# Fitting a minibinder to an InsJ-like helix-turn-helix protein

This site posed a mixed chemical problem: a nonpolar patch, flanked by acidic side chains, lay beside a loop rich in arginine and glycine. A binder had to cover the patch while accommodating both kinds of charge and exposed backbone. The target was the insertion element IS150 protein InsJ-like helix-turn-helix domain-containing protein from Actinomycetes.

Target sequence: MELTSQERAELQALVYSPDVVATVATRARIVLWHAEGRQKKDVAALAGVSRPTVDLWLNRYVTQGIAGLLDRPRGAGREQVPCPGRKLGR

Starting 89-residue minibinder: PSVPELSTRLLAHYLPAKVYFALAIEELEEMGVDPKALERFRGKVEAFVKKSRSRVEEPGPSPARLEYQLREMKRSARELTEMFERLAQ

Modelled complex:
């Protein structure tokens, strides 16, 4: 994964700022570690998560940028939006 | 804290907040909340983004000014988050 200088600076700001929620900082770390050339299994070990969880955050970052790393705001009782293709298959 | 460190903190607060509030507007639209309340929220988000972007792009010249700017950005973001939560009940 290749990051532009701007993308790298934005992710680094999220990782190193004391003002960023820990879950978001960890997701930014996952992206930065993978961009450094680490294998996904090693990124998963470093982050303390499963390999599929690493794949999730990498894919969300590639498709949505920083928006993909946030917990999406939801109204009371509403769940996260599922993958659109899966809704069509019901 | 140094000027570069405080400038980085402004950026680190601004970027997720800007994106979060754009998504919050989408959520309120999907919920079908009162259109007048939605437009009021949208206007406040726009004002927050304009002000915060200018702070990130032209940060104050001193640590004291930057600390004030960061504190005010956090307060404004908290107020908007609370407004979202009220509208999204």
């Amino acid at each position: 994964m290749e990051l532009t200088s701007q993308e790298r600076a934005e992710l680094q700001a999220l990782v190193y700022s004391p003002d960023v929620v820990a879950t978001v900082a960890t997701r930014a770390r996952i992206v930065l570690w993978h961009a450094e050339g680490r294998q996904k299994k090693d990124v998963a070990a470093l982050a303390g998560v499963s390999r599929p969880t690493v794949d999730l955050w990498l894919n969300r970052y590639v498709t949505q940028g920083i928006a993909g790393l946030l917990d999406r705001p939801r109204g009371a009782g509403r769940e996260q939006v599922p993958c659109p293709g899966r809704k069509l298959g019901r | 804290p140094s000027v570069p460190e405080l400038s980085t903190r402004l950026l680190a607060h601004y970027l997720p907040a800007k994106v979060y509030f754009a998504l919050a507007i989408e959520e309120l639209e999907e919920m079908g909340v009162d259109p007048k309340a939605l437009e009021r929220f949208r206007g406040k988000v726009e004002a927050f983004v304009k002000k915060s972007r200018s702070r990130v792009e032209e940060p104050g010249p001193s640590p004291a000014r930057l600390e004030y700017q960061l504190r005010e950005m956090k307060r404004s973001a908290r107020e908007l988050t609370e407004m979202f939560e009220r509208l999204a009940q």

Binder helix 1 ran from target A13 and P18, across A67 and L70, to the loop spanning R72 to R78. Helix 3 added contacts at both ends. All structures here were modeled, so every effect on binding is a prediction rather than a measurement. Each design was compared with its parent, the best design up to that point.

## Design 1: M31H

Binder M31, on helix 1, rested against target G75 and R78. Adding M31H was predicted to weaken binding, and it was dropped. The histidine found no lasting contact, while binder E27 lost its hold on target R74 and the G75 backbone. Methionine may have helped position the loop for E27.

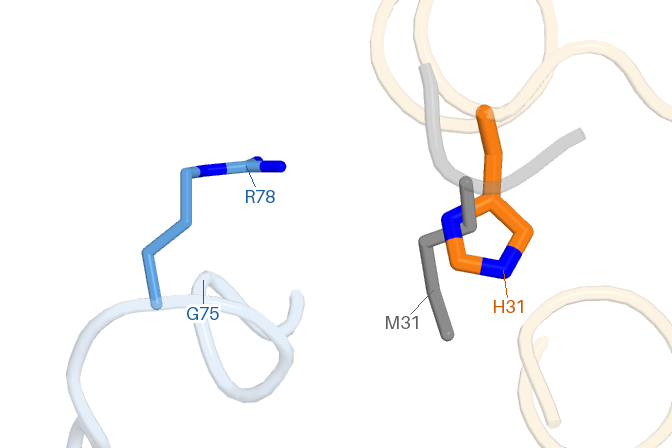
M31H near target G75 and R78, with the old side chain gray, the new one orange and target residues blue. These views use one predicted model apiece and draw its polar contacts as dashes; a bond that most other predictions lack is treated as absent in the text.

## Design 2: L70E

Binder L70, on helix 3, only grazed target D19. With L70E, predicted recognition deteriorated sharply, and no reliable binding pose emerged. A carboxylate here could have repelled target D19 or disturbed the binder's own packing.

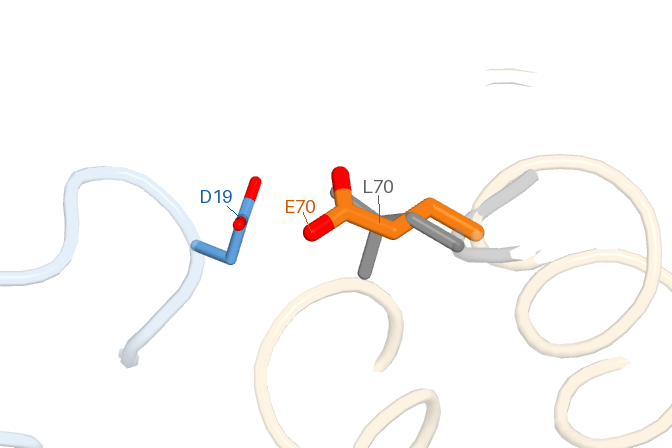
L70E laid onto the earlier design's pose, beside target D19.

## Design 3: V19M

Binder V19 sat midway along helix 1, against target A67 and L70. The computed effect of V19M on binding was positive, and this design became the parent. Methionine kept the contact with target A67 but lost the one with L70, so the contacts alone did not explain the gain.

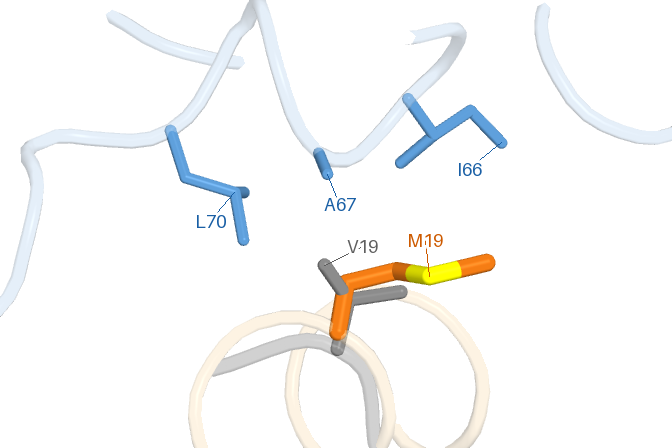
V19M beside target I66, A67 and L70.

## Design 4: A24F

Binder A24, on helix 1, touched target P73. Predicted affinity after A24F stood far below that of the parent. Phenylalanine still reached the proline, but the binder shifted. Its A12 and H13 picked up target S17 and D19, respectively, while its T8 and L11 left target A13 and its R9 lost the salt bridge to D19. The larger ring probably acted as a wedge, displacing the other end of the helix.

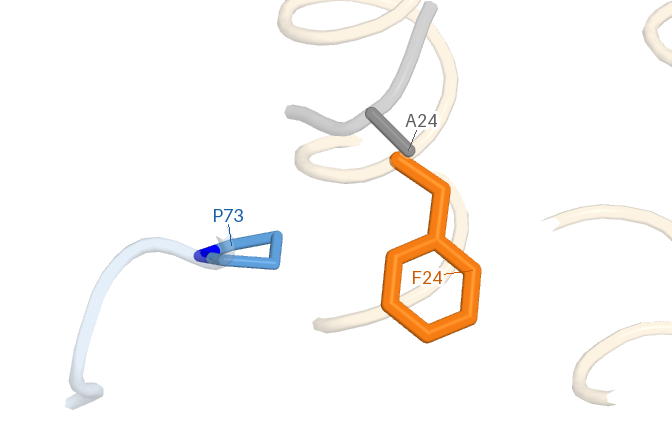
A24F next to target P73.

## Design 5: A88Y

Binder A88, at the end of helix 3, shared a backbone-to-backbone hydrogen bond with target A76. All told, the A88Y variant was expected to bind much more weakly. It could not be placed with confidence. Tyrosine has the same backbone groups, but its bulk may have prevented the close approach that the bond required.

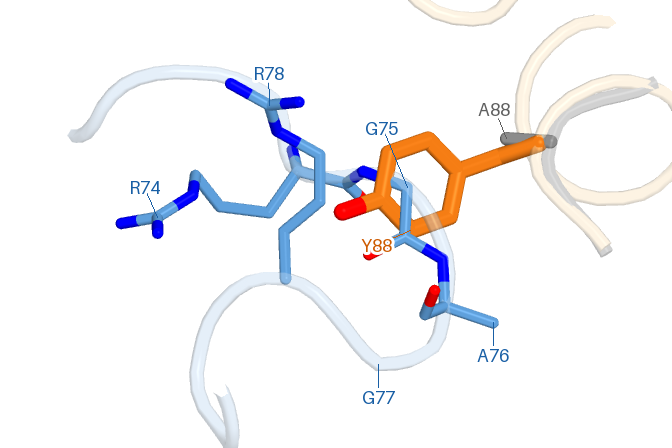
A88Y laid onto the earlier design's pose, with target R74 through R78.

## Design 6: E27R and A88E

Binder E27 lay against target R74, G75 and R78, hydrogen bonding to the G75 backbone and pairing with the charge of R78. Binder A88 bonded to target A76. Adding E27R and A88E made modeled binding far weaker and left the pose uncertain. Arginine facing an arginine-rich loop was a plausible cause, but neither mutation was tested alone.

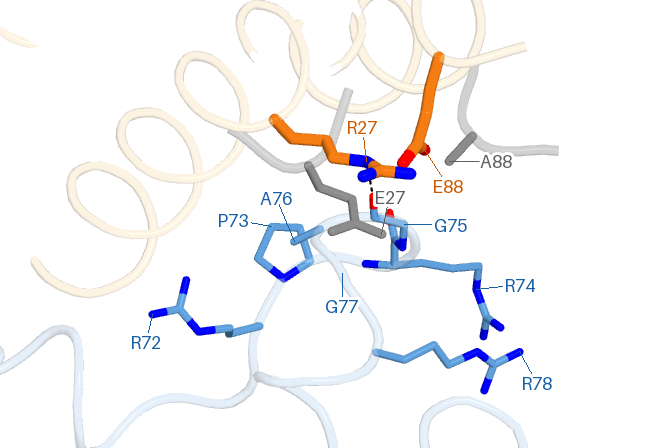
E27R and A88E along target R72 through R78.

## Design 7: F84M

Binder F84, on helix 3, leaned on target P73 and R74. Once F84M was made, predicted recognition fell steeply, with no dependable complex to inspect. Aromatic faces pack well against proline rings, and flexible methionine probably could not supply the same flat surface.

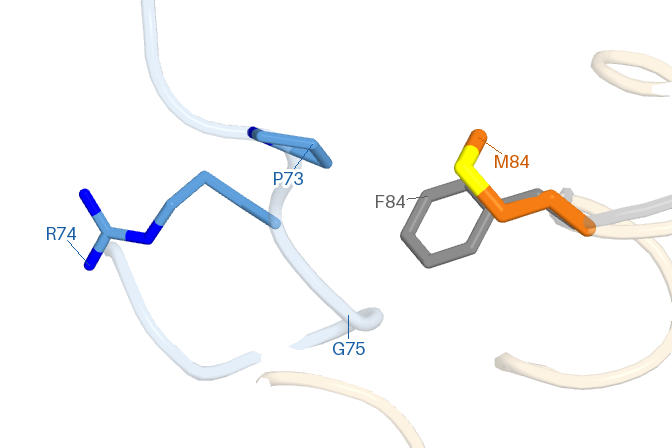
F84M laid onto the earlier design's pose, near target P73, R74 and G75.

## Design 8: A24F and K74L

Binder A24 touched target P73, while binder K74, on helix 3, formed a salt bridge with target D19. The predicted effect of A24F with K74L was strongly negative, and the binder found no convincing position. Leucine could not preserve the charge pair, but A24F had already been costly alone, so the contribution of K74L remained unknown.

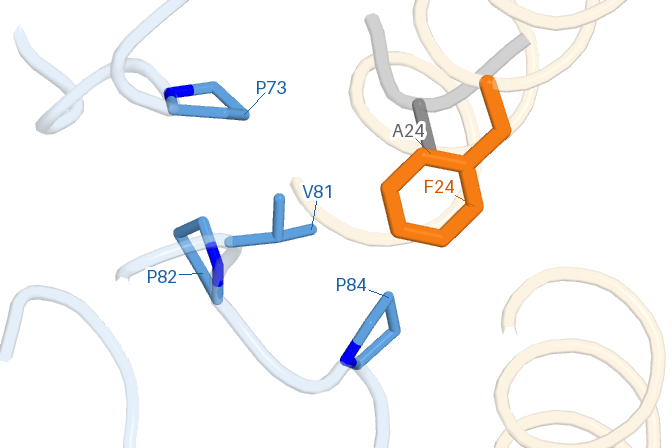
A24F with target P73, V81, P82 and P84.

## Design 9: M19Y and A88Q

Binder M19 contacted target A67, and binder A88 held the backbone of target A76. Computed affinity after M19Y and A88Q was far below the parent's. Tyrosine reached target I66 and A67, but glutamine lost the backbone bond and merely brushed R74 and G75. Binder E27 and M31 also lost interactions with target G75, and binder K74 no longer packed against target D19. A loosened loop would fit the A88Y result, although tyrosine at position 19 could have contributed too.

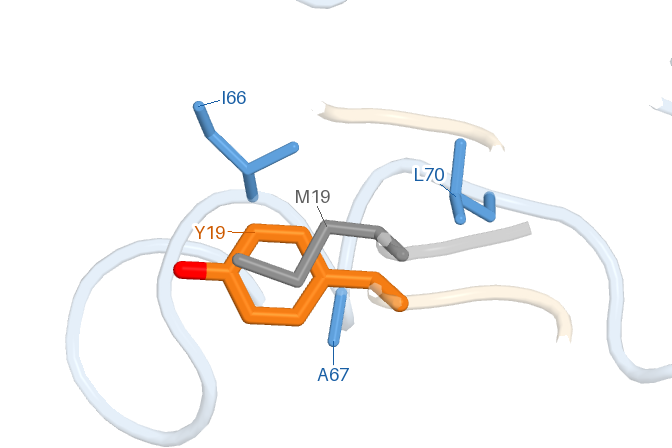
M19Y beside target I66, A67 and L70.

## Design 10: F84V

This mutation replaced the binder ring lying against target P73 and R74 with a short, branched side chain. Overall, the F84V variant was predicted to bind far more weakly, and its pose was unresolved. Together with F84M, this suggested that hydrophobicity was insufficient without the reach or shape of phenylalanine.

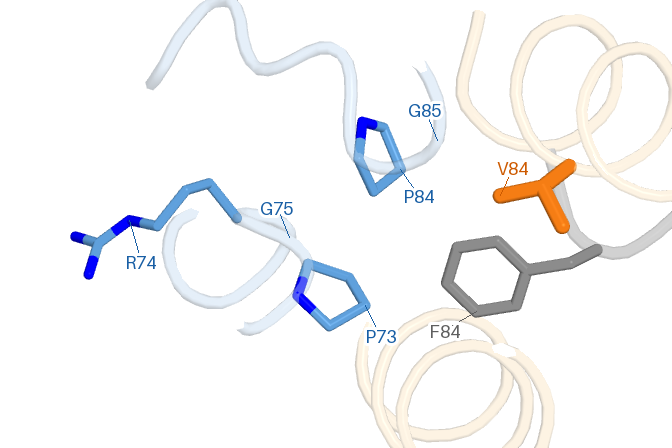
F84V with target P73, R74, G75, P84 and G85.

## Design 11: K74R

Binder K74 packed against target D19 and paired with its charge. Introducing K74R was expected to make binding much weaker. Yet arginine retained both the packing and the salt bridge, so the contacts offered no explanation for the cost of this conservative swap.

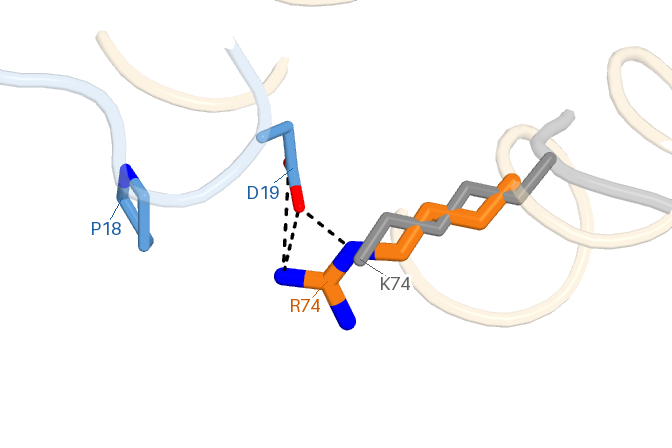
K74R near target P18 and D19.

## Design 12: L11I and Y20A

On helix 1, binder L11 touched target A13, and binder Y20 lay against target P73. With L11I and Y20A, modeled recognition deteriorated badly, and no trustworthy pose remained. Removing a ring from the proline may have hurt, as may placing a beta-branched residue in the helix. The two effects could not be separated.

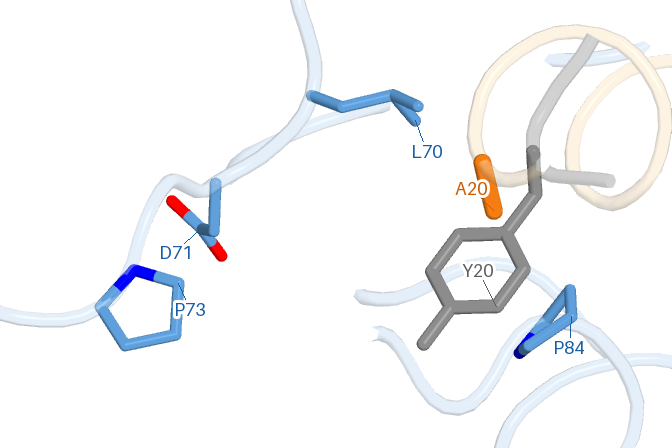
Y20A with target L70, D71, P73 and P84.

## Design 13: R9Y

Binder R9, early in helix 1, lay across target P18 and formed a salt bridge with D19. The computed effect of R9Y was strongly negative. Tyrosine made no persistent contact. Binder A12 and H13 gained contacts with target S17 and P18, but binder T8, M19 and K74 lost packing. Arginine's charge and reach had probably anchored this end of the helix.

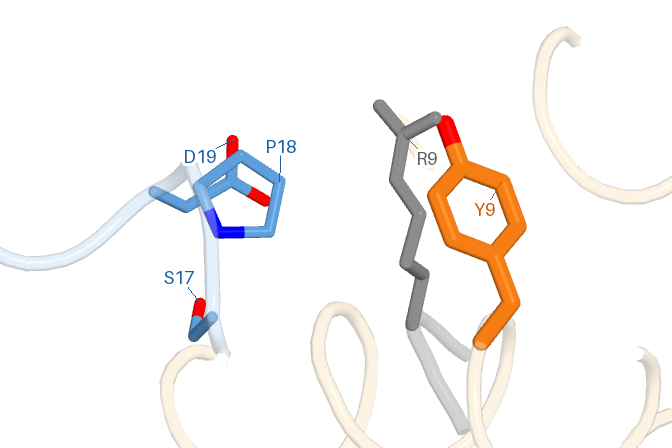
R9Y beside target S17, P18 and D19.

## Design 14: E79K

Binder E79, on helix 3, had no lasting contact with the target. Predicted affinity after E79K stood about level with that of the parent. Lysine also stayed clear of the target, which likely explained why the charge reversal mattered little. The parent still carried only V19M.

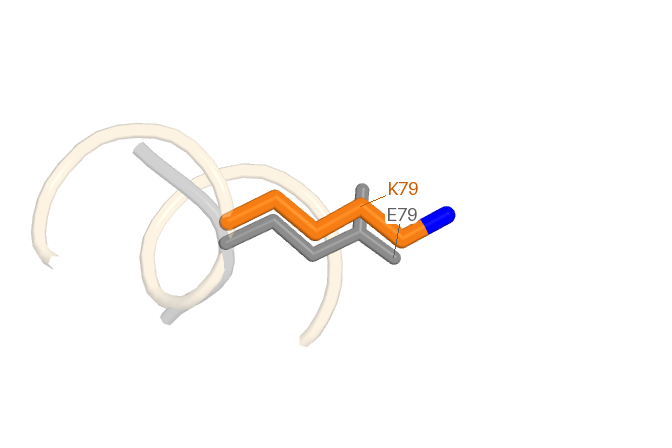
E79K, with no target residue close enough to be drawn.

## Design 15: M19A and E30R

Binder M19 touched target A67, and binder E30, farther along helix 1, formed salt bridges with target R72 and R78. All told, the variant with M19A and E30R was predicted to bind more strongly, and both mutations were carried forward. Alanine kept the A67 contact, while arginine gave up the salt bridges and sat near the like charge of target R78. These contacts did not account for the gain, and neither mutation could be credited separately.

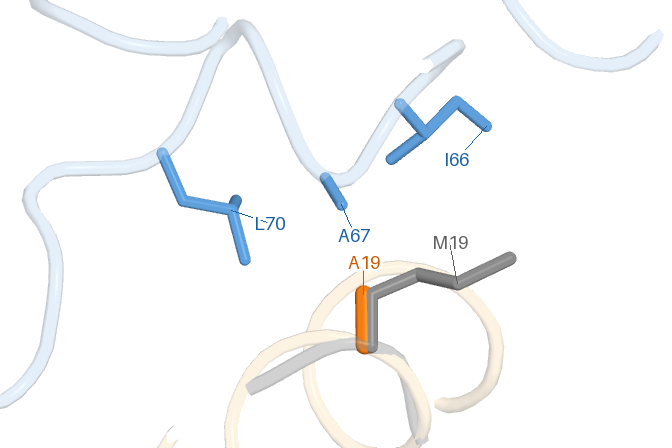
M19A beside target I66, A67 and L70.

## Design 16: P16V

Binder P16, within helix 1, rested on target L14. Adding P16V was predicted to tighten binding, and it was kept. Valine only skimmed target L14, V20 and L70. However, binder T8 gained target Y16 and S17, and binder A19 gained target I66, while binder K74 and F84 lost packing against target D19 and R74, respectively. Proline lacks the amide hydrogen that a regular helix uses, so replacing it may have let helix 1 settle more favorably.

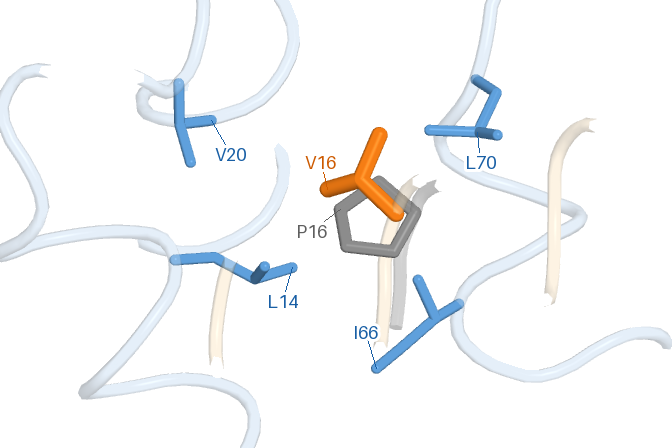
P16V among target L14, V20, I66 and L70.

## What the target wanted from a binder

Design 16 was the best overall, with predicted binding far better than that of the start. It differed from the start by P16V, V19A and E30R, and its interface was modeled with confidence.

Final sequence: PSVPELSTRLLAHYLVAKAYFALAIEELERMGVDPKALERFRGKVEAFVKKSRSRVEEPGPSPARLEYQLREMKRSARELTEMFERLAQ

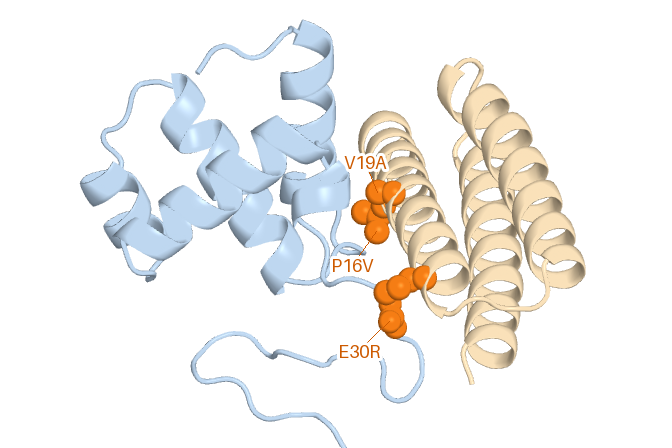
The final complex, with the target pale blue, the binder pale orange and side chains that differ from the start as orange spheres.

The predictions favored a largely nonpolar face on helix 1, with binder T8, L11, A12, L15, A19 and L23 covering the surface around target A13, L14, I66 and A67. Valine was preferred to proline at binder position 16. At position 19, methionine outranked valine, while alanine was tested only alongside E30R.

Around target P73 and its loop, they favored aromatic binder F84, probably Y20 as well, flexible M31, and small alanines at 24 and 88. The best design also kept binder R9 and K74 paired with target D19, and binder E26 and E27 paired with target R72 and R78. The salt bridges at binder position 30 appeared dispensable, at least alongside M19A.

The changes to avoid, by these predictions, were added bulk at binder 24 or 88, loss of the ring at 84, histidine at 31, glutamate at 70, tyrosine at 9, and even arginine in place of K74.